# Substitutions in a minibinder against Enterococcus ArpT

The target is ArpT from Enterococcus: MRSRSIKAPFEDFGEYESANVQEKGSVKVGESYICTPGRPFSGQIRAQVSRIYKNSARVRILSCIEEKDDEIQRTLNDVTVISLKKIHEVC

The starting minibinder is: MSKKEKEKLMEKGEDALDKWEIEAKKEIKKNPNMSNEELFGVFLAFAIKQGLGDLVVMLQEAKAAAEEGEEKNGPYYRLLMKILNAMIIMLKKQ

Co-folded model of the target and the binder:
């Protein structure tokens, strides 16, 4: 990938600038949490943190508490970004 | 994703932005004190209804990278800024 240091294509998207962050506050890469992602989700989700940013985390959605959110999860291919303040207890 | 697929996704995103205004005005009327984060969520919900999940994730990632102080010239960042500017204009009109 030859993108500049950047918000460019995903593969070079800032990952190596912050790739070594494994823990911030109570949030750890690889751990699963109850999260409140907010709109468009109606309820909370169970998600595994895959990357930590300054104010947010990329997570893999494991399941949604509300059944109607399952379609959102599928449309997002099980990936979303959630504010660190909205990542709650380990599950 | 190929370059052609990314260009098509960006075109769909800009088309979605043009159509989203009606939904955003409705949400602003329901909650005039809506934050920028919440209004951005309205766009994401609209984009999800249009089947644009890849765009939603790319916009979320662009936002996270921008908060880390990274380069702000990518196409997804530019679309993100167009969305945010449109939201500011709509909130001022309320």
């Amino acid at each position: 990938m030859r993108s500049r240091s950047i918000k460019a294509p995903f593969e070079d998207f800032g990952e190596y600038e912050s790739a070594n962050v494994q823990e911030k506050g109570s949030v750890k890469v690889g751990e699963s949490y109850i999260c409140t992602p907010g709109r468009p989700f109606s309820g909370q989700i169970r998600a595994q943190v895959s990357r930590i940013y300054k104010n947010s985390a990329r997570v893999r959605i494991l399941s949604c508490i509300e059944e109607k959110d399952d379609e959102i999860q599928r449309t997002l291919n099980d990936v979303t970004v959630i504010s660190l303040k909205k990542i709650h207890e380990v599950c | 994703m190929s370059k052609k697929e990314k260009e098509k996704l960006m075109e769909k995103g800009e088309d979605a932005l043009d159509k989203w205004e009606i939904e955003a005005k409705k949400e602003i009327k329901k909650n005039p004190n809506m934050s920028n984060e919440e209004l951005f969520g309205v766009f994401l919900a609209f984009a999800i209804k249009q089947g644009l999940g890849d765009l939603v994730v790319m916009l979320q990632e662009a936002k996270a990278a921008a908060e880390e102080g990274e380069e702000k010239n990518g196409p997804y960042y530019r679309l993100l800024m167009k969305i945010l500017n449109a939201m500011i204009i709509m909130l001022k009109k309320q």

Every structure and effect described here is a computed prediction, and none comes from measurement.

## Helices 2 and 3 and the surface they face

What does Glu61Pro do to the starting design? Binder Glu61, in helix 3, lies against target Phe13 and forms a salt bridge with target Arg58. The substitution is predicted to diminish binding strongly. The mutant cannot be placed reliably on the target, plausibly because proline both removes the charge and disrupts the helix.

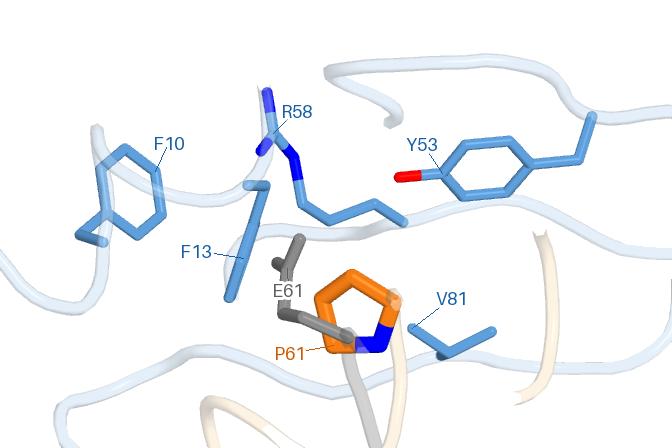
Glu61Pro near target Phe13, Tyr53 and Arg58, with the old side chain gray, the new one orange and target residues blue. Each close-up shows one of several predicted models, with close polar atoms joined by dashes; the text goes by what most predictions agree on, which may be fewer bonds.

How does Ile48Lys+Asp54Glu+Met58Leu fare? Binder Ile48, in helix 2, nestles among target Pro40, Ile72, Thr75 and Leu76. In helix 3, binder Asp54 hydrogen-bonds to target Asn77, while binder Met58 has no lasting contact. The combination is predicted to be highly deleterious, and its binding geometry is uncertain. A charged lysine in a largely nonpolar patch is a likely cause, though its effect is not isolated.

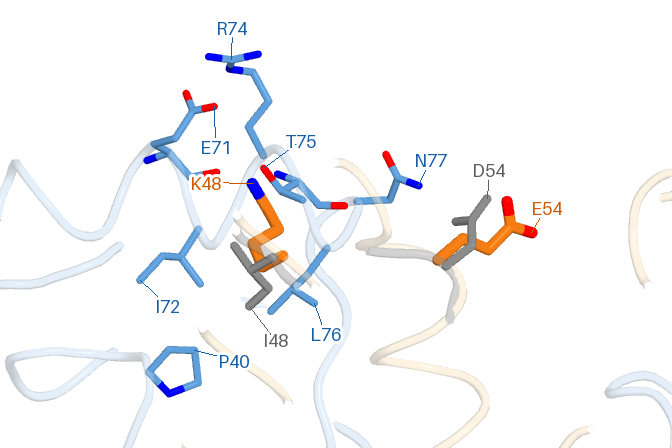
Ile48Lys and Asp54Glu, overlaid on the earlier complex near target Pro40, Leu76 and Asn77.

What about Gly53Phe+Glu61Tyr+Tyr77Gln? Binder Gly53 grazes target Thr75 and Leu76, binder Glu61 pairs with target Arg58, and binder Tyr77, in helix 4, has no steady partner. The mutant is predicted to destabilize the complex greatly. No dependable arrangement emerges, and either added bulk or the lost charge could be responsible.

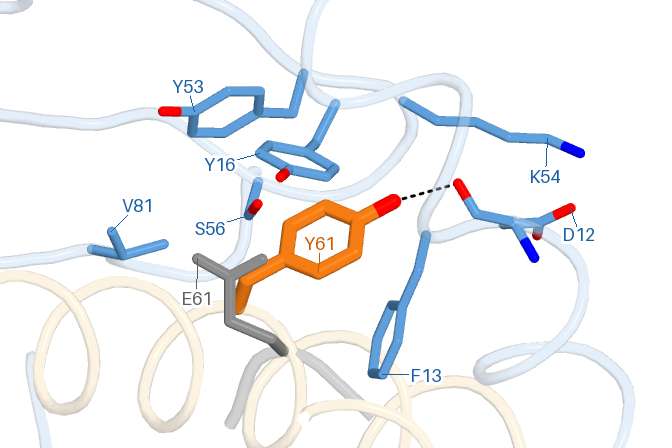
Glu61Tyr with target Phe13, Tyr16, Tyr53 and Val81.

What happens when Glu61Ser puts a small polar residue opposite target Phe13 and Arg58? It is predicted to diminish binding, though less than proline does. The new contacts are unresolved, but serine is unlikely to crowd anything, which suggests that glutamate's charge or reach matters.

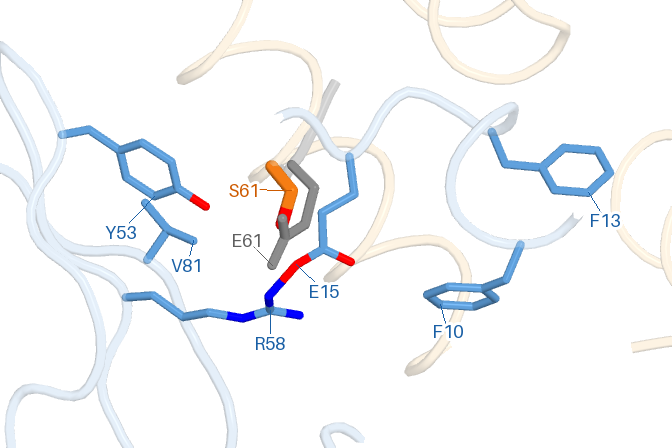
Glu61Ser with target Phe13, Tyr53 and Arg58.

What is the effect of Glu38Asp+Val57Trp+Ala62Thr? Binder Glu38 brushes target Arg39, while binder Val57 and Ala62 rest on target Val79 and Phe13, respectively. The set is predicted to be highly deleterious, so the starting design remains the current lead. The mutant has no well-defined placement. Tryptophan may be too large for the space valine fills, but the other substitutions could contribute.

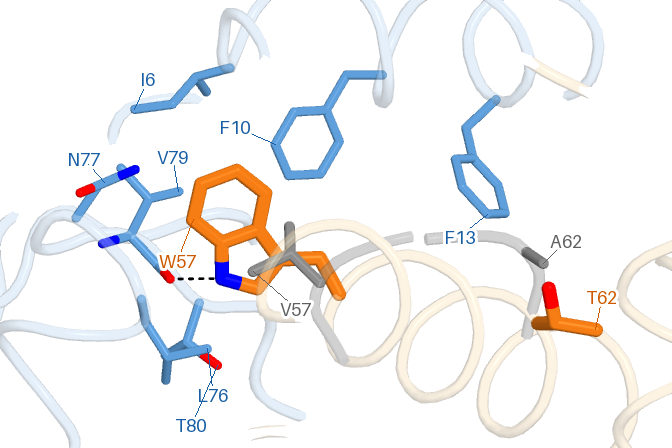
Val57Trp and Ala62Thr with target Phe13, Leu76 and Val79.

## Around target Arg39, Pro40 and Arg58

What does Met34Ile do? Binder Met34 sits in the loop before helix 2 and only skims target Arg39. The substitution is predicted to boost binding, and this mutant becomes the current lead. Ile34 makes no steady contact, and the binder shifts on the target. A branched side chain might reshape the loop, but direct contacts do not explain the gain.

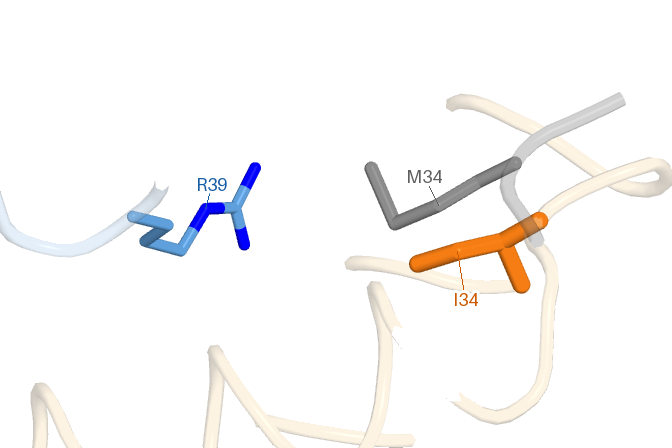
Met34Ile with target Arg39.

How does the current lead respond to Glu61Asp? Binder Glu61 still forms its salt bridge with target Arg58. Shortening it is predicted to destabilize the complex. Asp61 keeps the bridge and adds a hydrogen bond to target Tyr53, but the binder moves. The shorter acid may reach its partner only at a cost to the fit elsewhere.

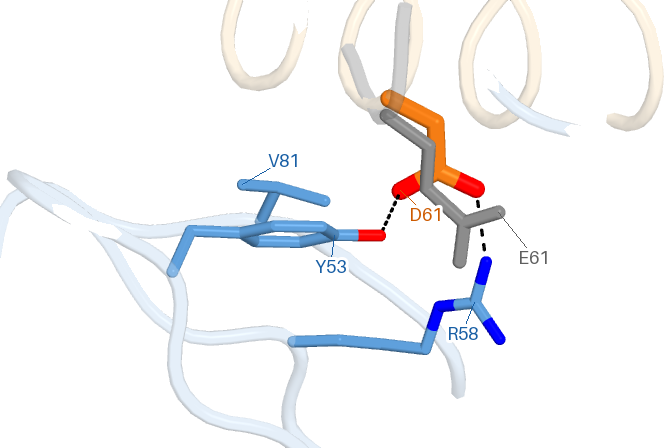
Glu61Asp with target Tyr53, Arg58 and Val81.

What follows from Leu17Tyr+Glu61Arg+Lys82Glu? Of these binder residues, only Glu61 steadily engages the target, at Arg58. The mutant is predicted to diminish binding sharply and has no trustworthy bound structure. Repulsion between the two arginines is a reasonable suspect, although the substitutions in helices 1 and 4 may also matter.

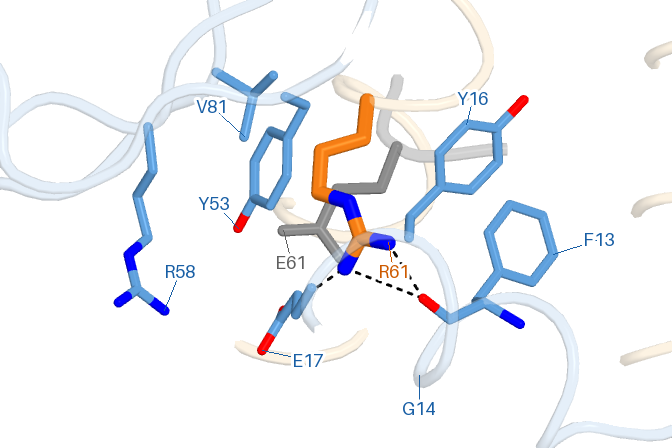
Glu61Arg with target Phe13, Tyr53 and Arg58.

How does Ile48Leu+Pro75Ile+Arg78Trp compare? Binder Ile48 touches target Pro40, Thr75 and Leu76. In helix 4, binder Pro75 leans on target Phe10, and binder Arg78 has no regular partner. The combination is predicted to be strongly deleterious. Its contacts cannot be assigned, so the loss could arise at either nonpolar patch or from the added tryptophan.

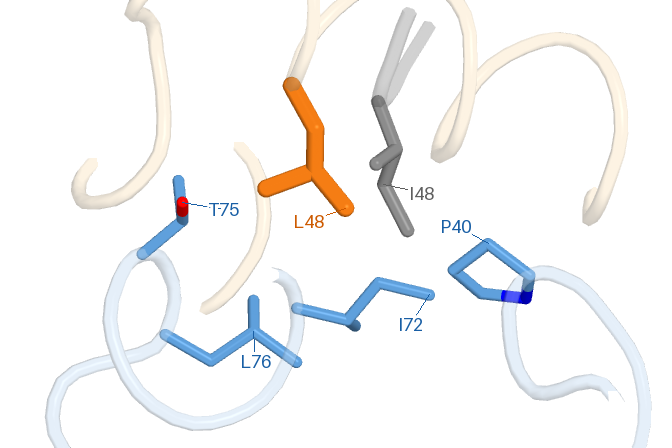
Ile48Leu with target Pro40, Ile72, Thr75 and Leu76.

What does Ala45Leu do where binder helix 2 rests against target Pro40? It is predicted to diminish binding, and the mutant's position on the target is uncertain. Alanine probably allows a close approach that a longer side chain hinders.

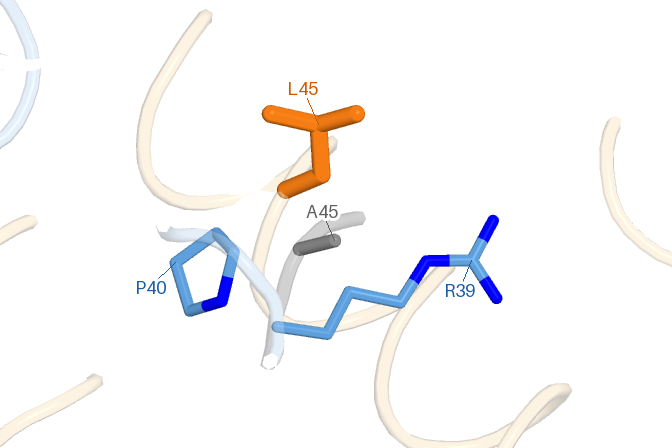
Ala45Leu with target Arg39 and Pro40.

## Helix 3 and the strands around target Tyr53

What does Glu61Tyr do on its own? This replaces the binder's salt-bridge partner for target Arg58 and is predicted to destabilize the complex severely. No reliable geometry results. Tyrosine fares worse than serine did in the starting design, suggesting that bulk adds to the cost of losing the charge.

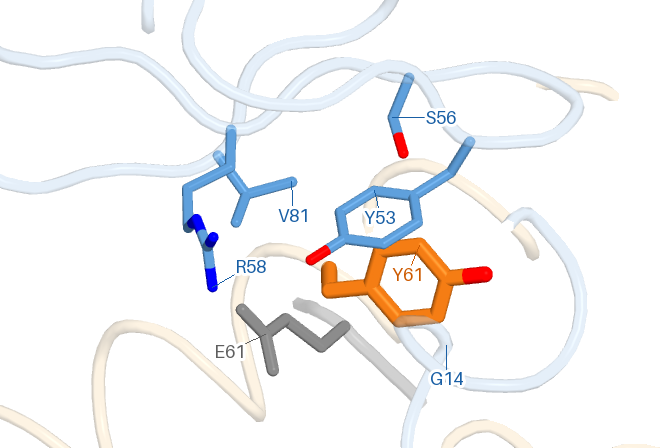
Glu61Tyr with target Tyr53, Ser56, Arg58 and Val81.

And Ala65Glu, one turn farther along? In the current lead, binder Ala65 has no steady target contact. The substitution is predicted to boost binding greatly and is carried forward. Glu65 only brushes target Arg51 and Tyr53, and the binder repositions. An acid may suit the positive surroundings of target Arg51 and Arg58, but such light contacts do not by themselves explain so large a gain.

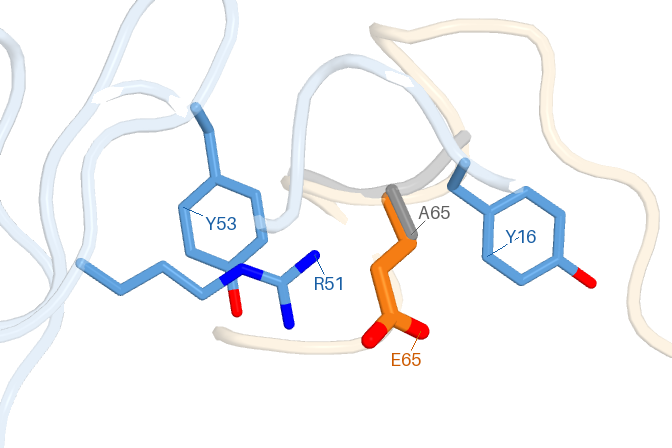
Ala65Glu with target Tyr16, Arg51 and Tyr53.

## The binder's periphery and the target's N-terminal stretch

What comes of Trp20Phe+Ile22Lys+Asn36Leu? None of these binder residues, in helices 1 and 2, consistently meets the target. The trio is predicted to be beneficial and joins the current lead. Phe20 and Lys22 still lack steady contacts, while Leu36 grazes target Lys7. As the binder shifts, its Pro32 gains a backbone hydrogen bond to target Arg4, its Lys63 and Ala66 settle against target Phe10, and its Val57 leaves target Leu76. A broader hold on the target's N-terminal stretch may explain the gain, but no single substitution can be credited.

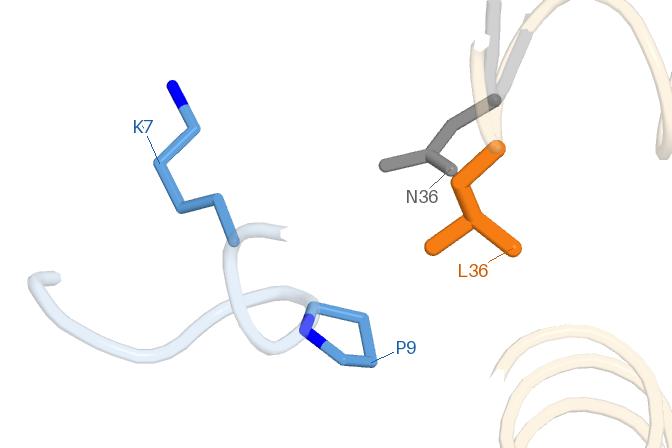
Asn36Leu near target Lys7 and Pro9, with the previous binder overlaid on the new complex.

What does Leu59Ile change? Binder Leu59, in helix 3, has no lasting target contact. The swap is predicted to diminish binding. Ile59 has no partner either, but binder Pro32 loses its hydrogen bond to target Arg4, and binder Ile88 parts from target Ile6. Branching nearer the backbone may disturb the binder's own packing and so alter the interface indirectly.

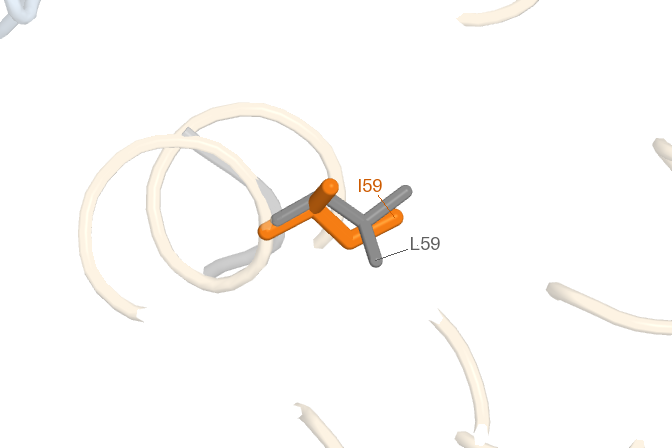
Leu59Ile, with the previous binder overlaid on the new complex and no target residue near enough to draw.

How about Glu14Leu? Binder Glu14, in helix 1, does not steadily touch the target. The substitution is predicted to be neutral and is not kept. Leucine finds no partner either, so this position seems to matter little to the interface.

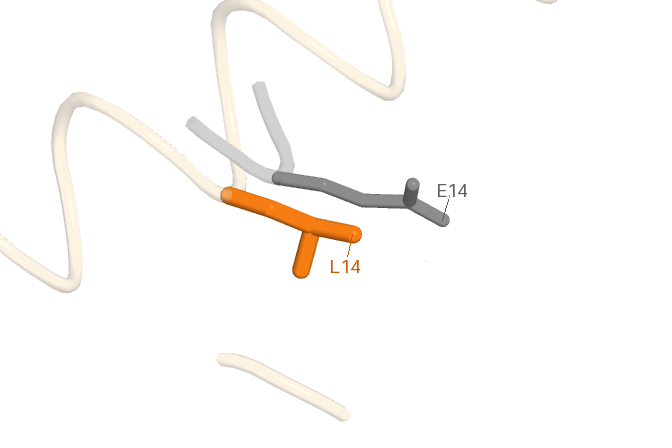
Glu14Leu, with no target residue close enough to show.

## Contacts with target Phe13, Pro40 and Leu76

What happens with Ile48Phe? Binder Ile48, in helix 2, sits against target Pro40, Thr75 and Leu76. The aromatic replacement is predicted to be highly deleterious, and the mutant cannot be positioned with any certainty. Both side chains are nonpolar, so this patch probably selects for size and shape as well as hydrophobicity.

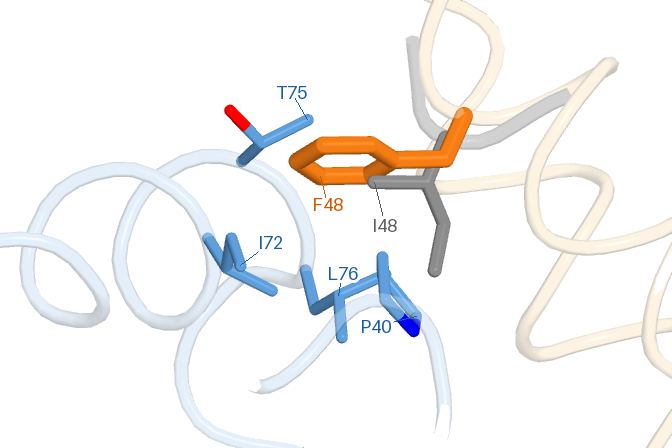
Ile48Phe with target Pro40, Ile72, Thr75 and Leu76.

What does the charge reversal Lys72Glu do? Binder Lys72, in the loop after helix 3, lies against target Phe13. The mutant is predicted to leave binding about the same, and the current lead stands. Glu72 makes no steady contact, and the binder shifts. Its Pro32 loses the bond to target Arg4, and its Lys63 and Glu67 leave target Phe10, suggesting that these particular contacts are dispensable.

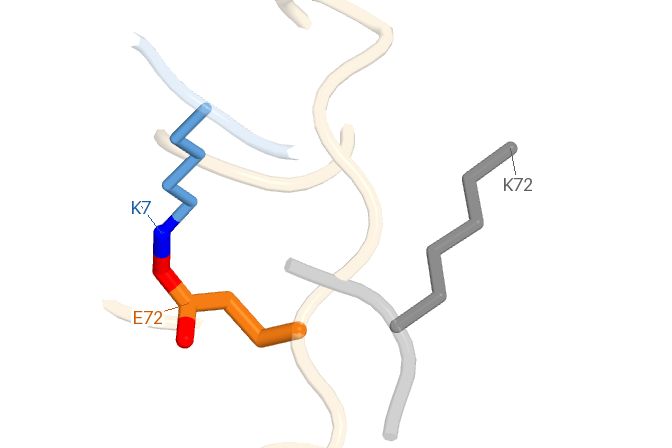
Lys72Glu near target Lys7, with the previous binder overlaid on the new complex.

How does Gly53Leu fare? Binder Gly53, in helix 3, lightly touches target Thr75 and Leu76. The substitution is predicted to destabilize the complex greatly, leaving the new contacts undefined. There may be little room for a side chain here, which would also fit the earlier mutant containing Gly53Phe.

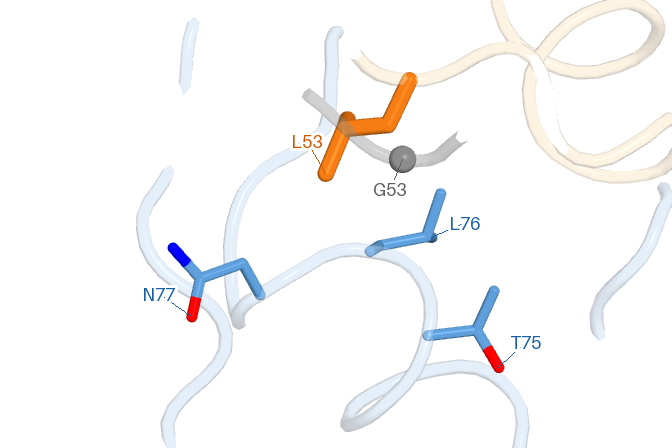
Gly53Leu with target Thr75, Leu76 and Asn77.

What is the effect of Ala45Gln? In the current lead, binder Ala45 rests on target Arg39 and Pro40. The substitution is predicted to diminish binding. Gln45 meets the same two residues, so the contacts alone do not account for the loss. Since polar glutamine and nonpolar leucine both fall short of alanine, size is the likelier cause.

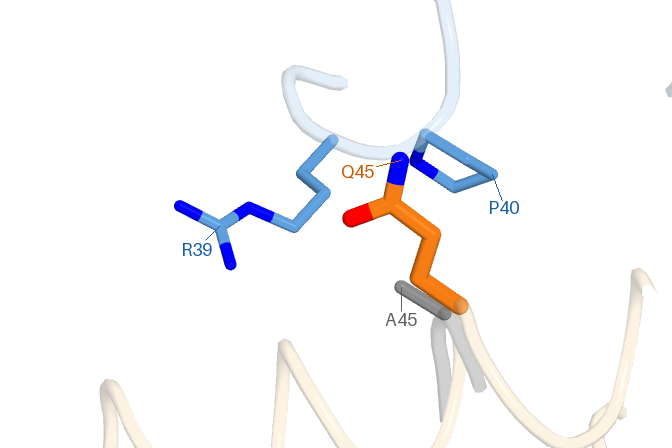
Ala45Gln with target Arg39 and Pro40.

## The whole interface

Which design comes out best? It carries Trp20Phe+Ile22Lys+Met34Ile+Asn36Leu+Ala65Glu. Together these substitutions are predicted to boost binding greatly over the starting design, and the interface is modelled with confidence.

Its sequence is: MSKKEKEKLMEKGEDALDKFEKEAKKEIKKNPNISLEELFGVFLAFAIKQGLGDLVVMLQEAKAEAEEGEEKNGPYYRLLMKILNAMIIMLKKQ

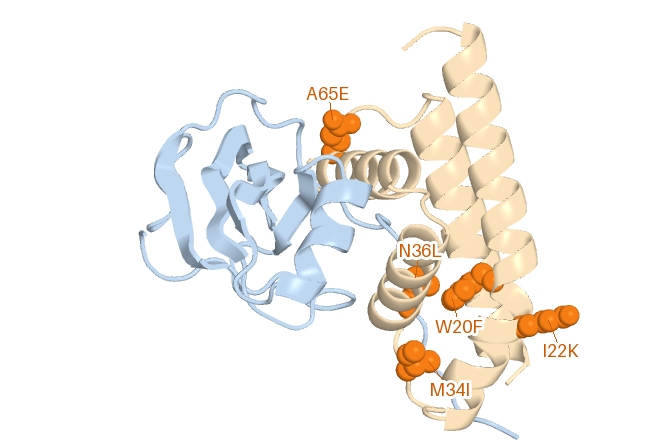
The final complex, with the target pale blue, the binder pale orange and the side chains that differ from the start as orange spheres.

What does ArpT want from a binder? The predictions favor a close, mostly nonpolar fit over target Pro40, Thr75, Leu76 and Val79. The binder supplies it with isoleucine at position 48, valines at 56 and 57, and very small residues at 45 and 53, alanine and glycine respectively.

Beside this patch, the predictions favor acids facing the target's arginines. Binder Glu61 pairs with target Arg58 and outperforms every replacement tried, even aspartate. Glutamate at binder position 65, near target Arg51, gives the largest predicted gain despite its light contacts. Binder Glu27 and Glu70 add salt bridges to target Arg39 and Arg51, while binder Gln60 hydrogen-bonds to target Thr80 and Val81, and binder Glu68 to the backbone of target Lys54. In helix 4, binder Tyr77, Leu80, Met81, Leu84, Ile88 and Leu91 cover target Ile6, Pro9 and Phe10. These further contacts appear in the final model, but their individual worth is untested.

The predictions argue against larger side chains at binder positions 45 and 53, an aromatic ring at 48, and any loss of charge or reach at 61. Lysine at 48 and tryptophan at 57 are also suspect, though seen only in combinations. Binder positions without steady target contacts deserve care too: the predictions favor isoleucine at 34 and leucine at 59, probably because they influence how the helices meet the target.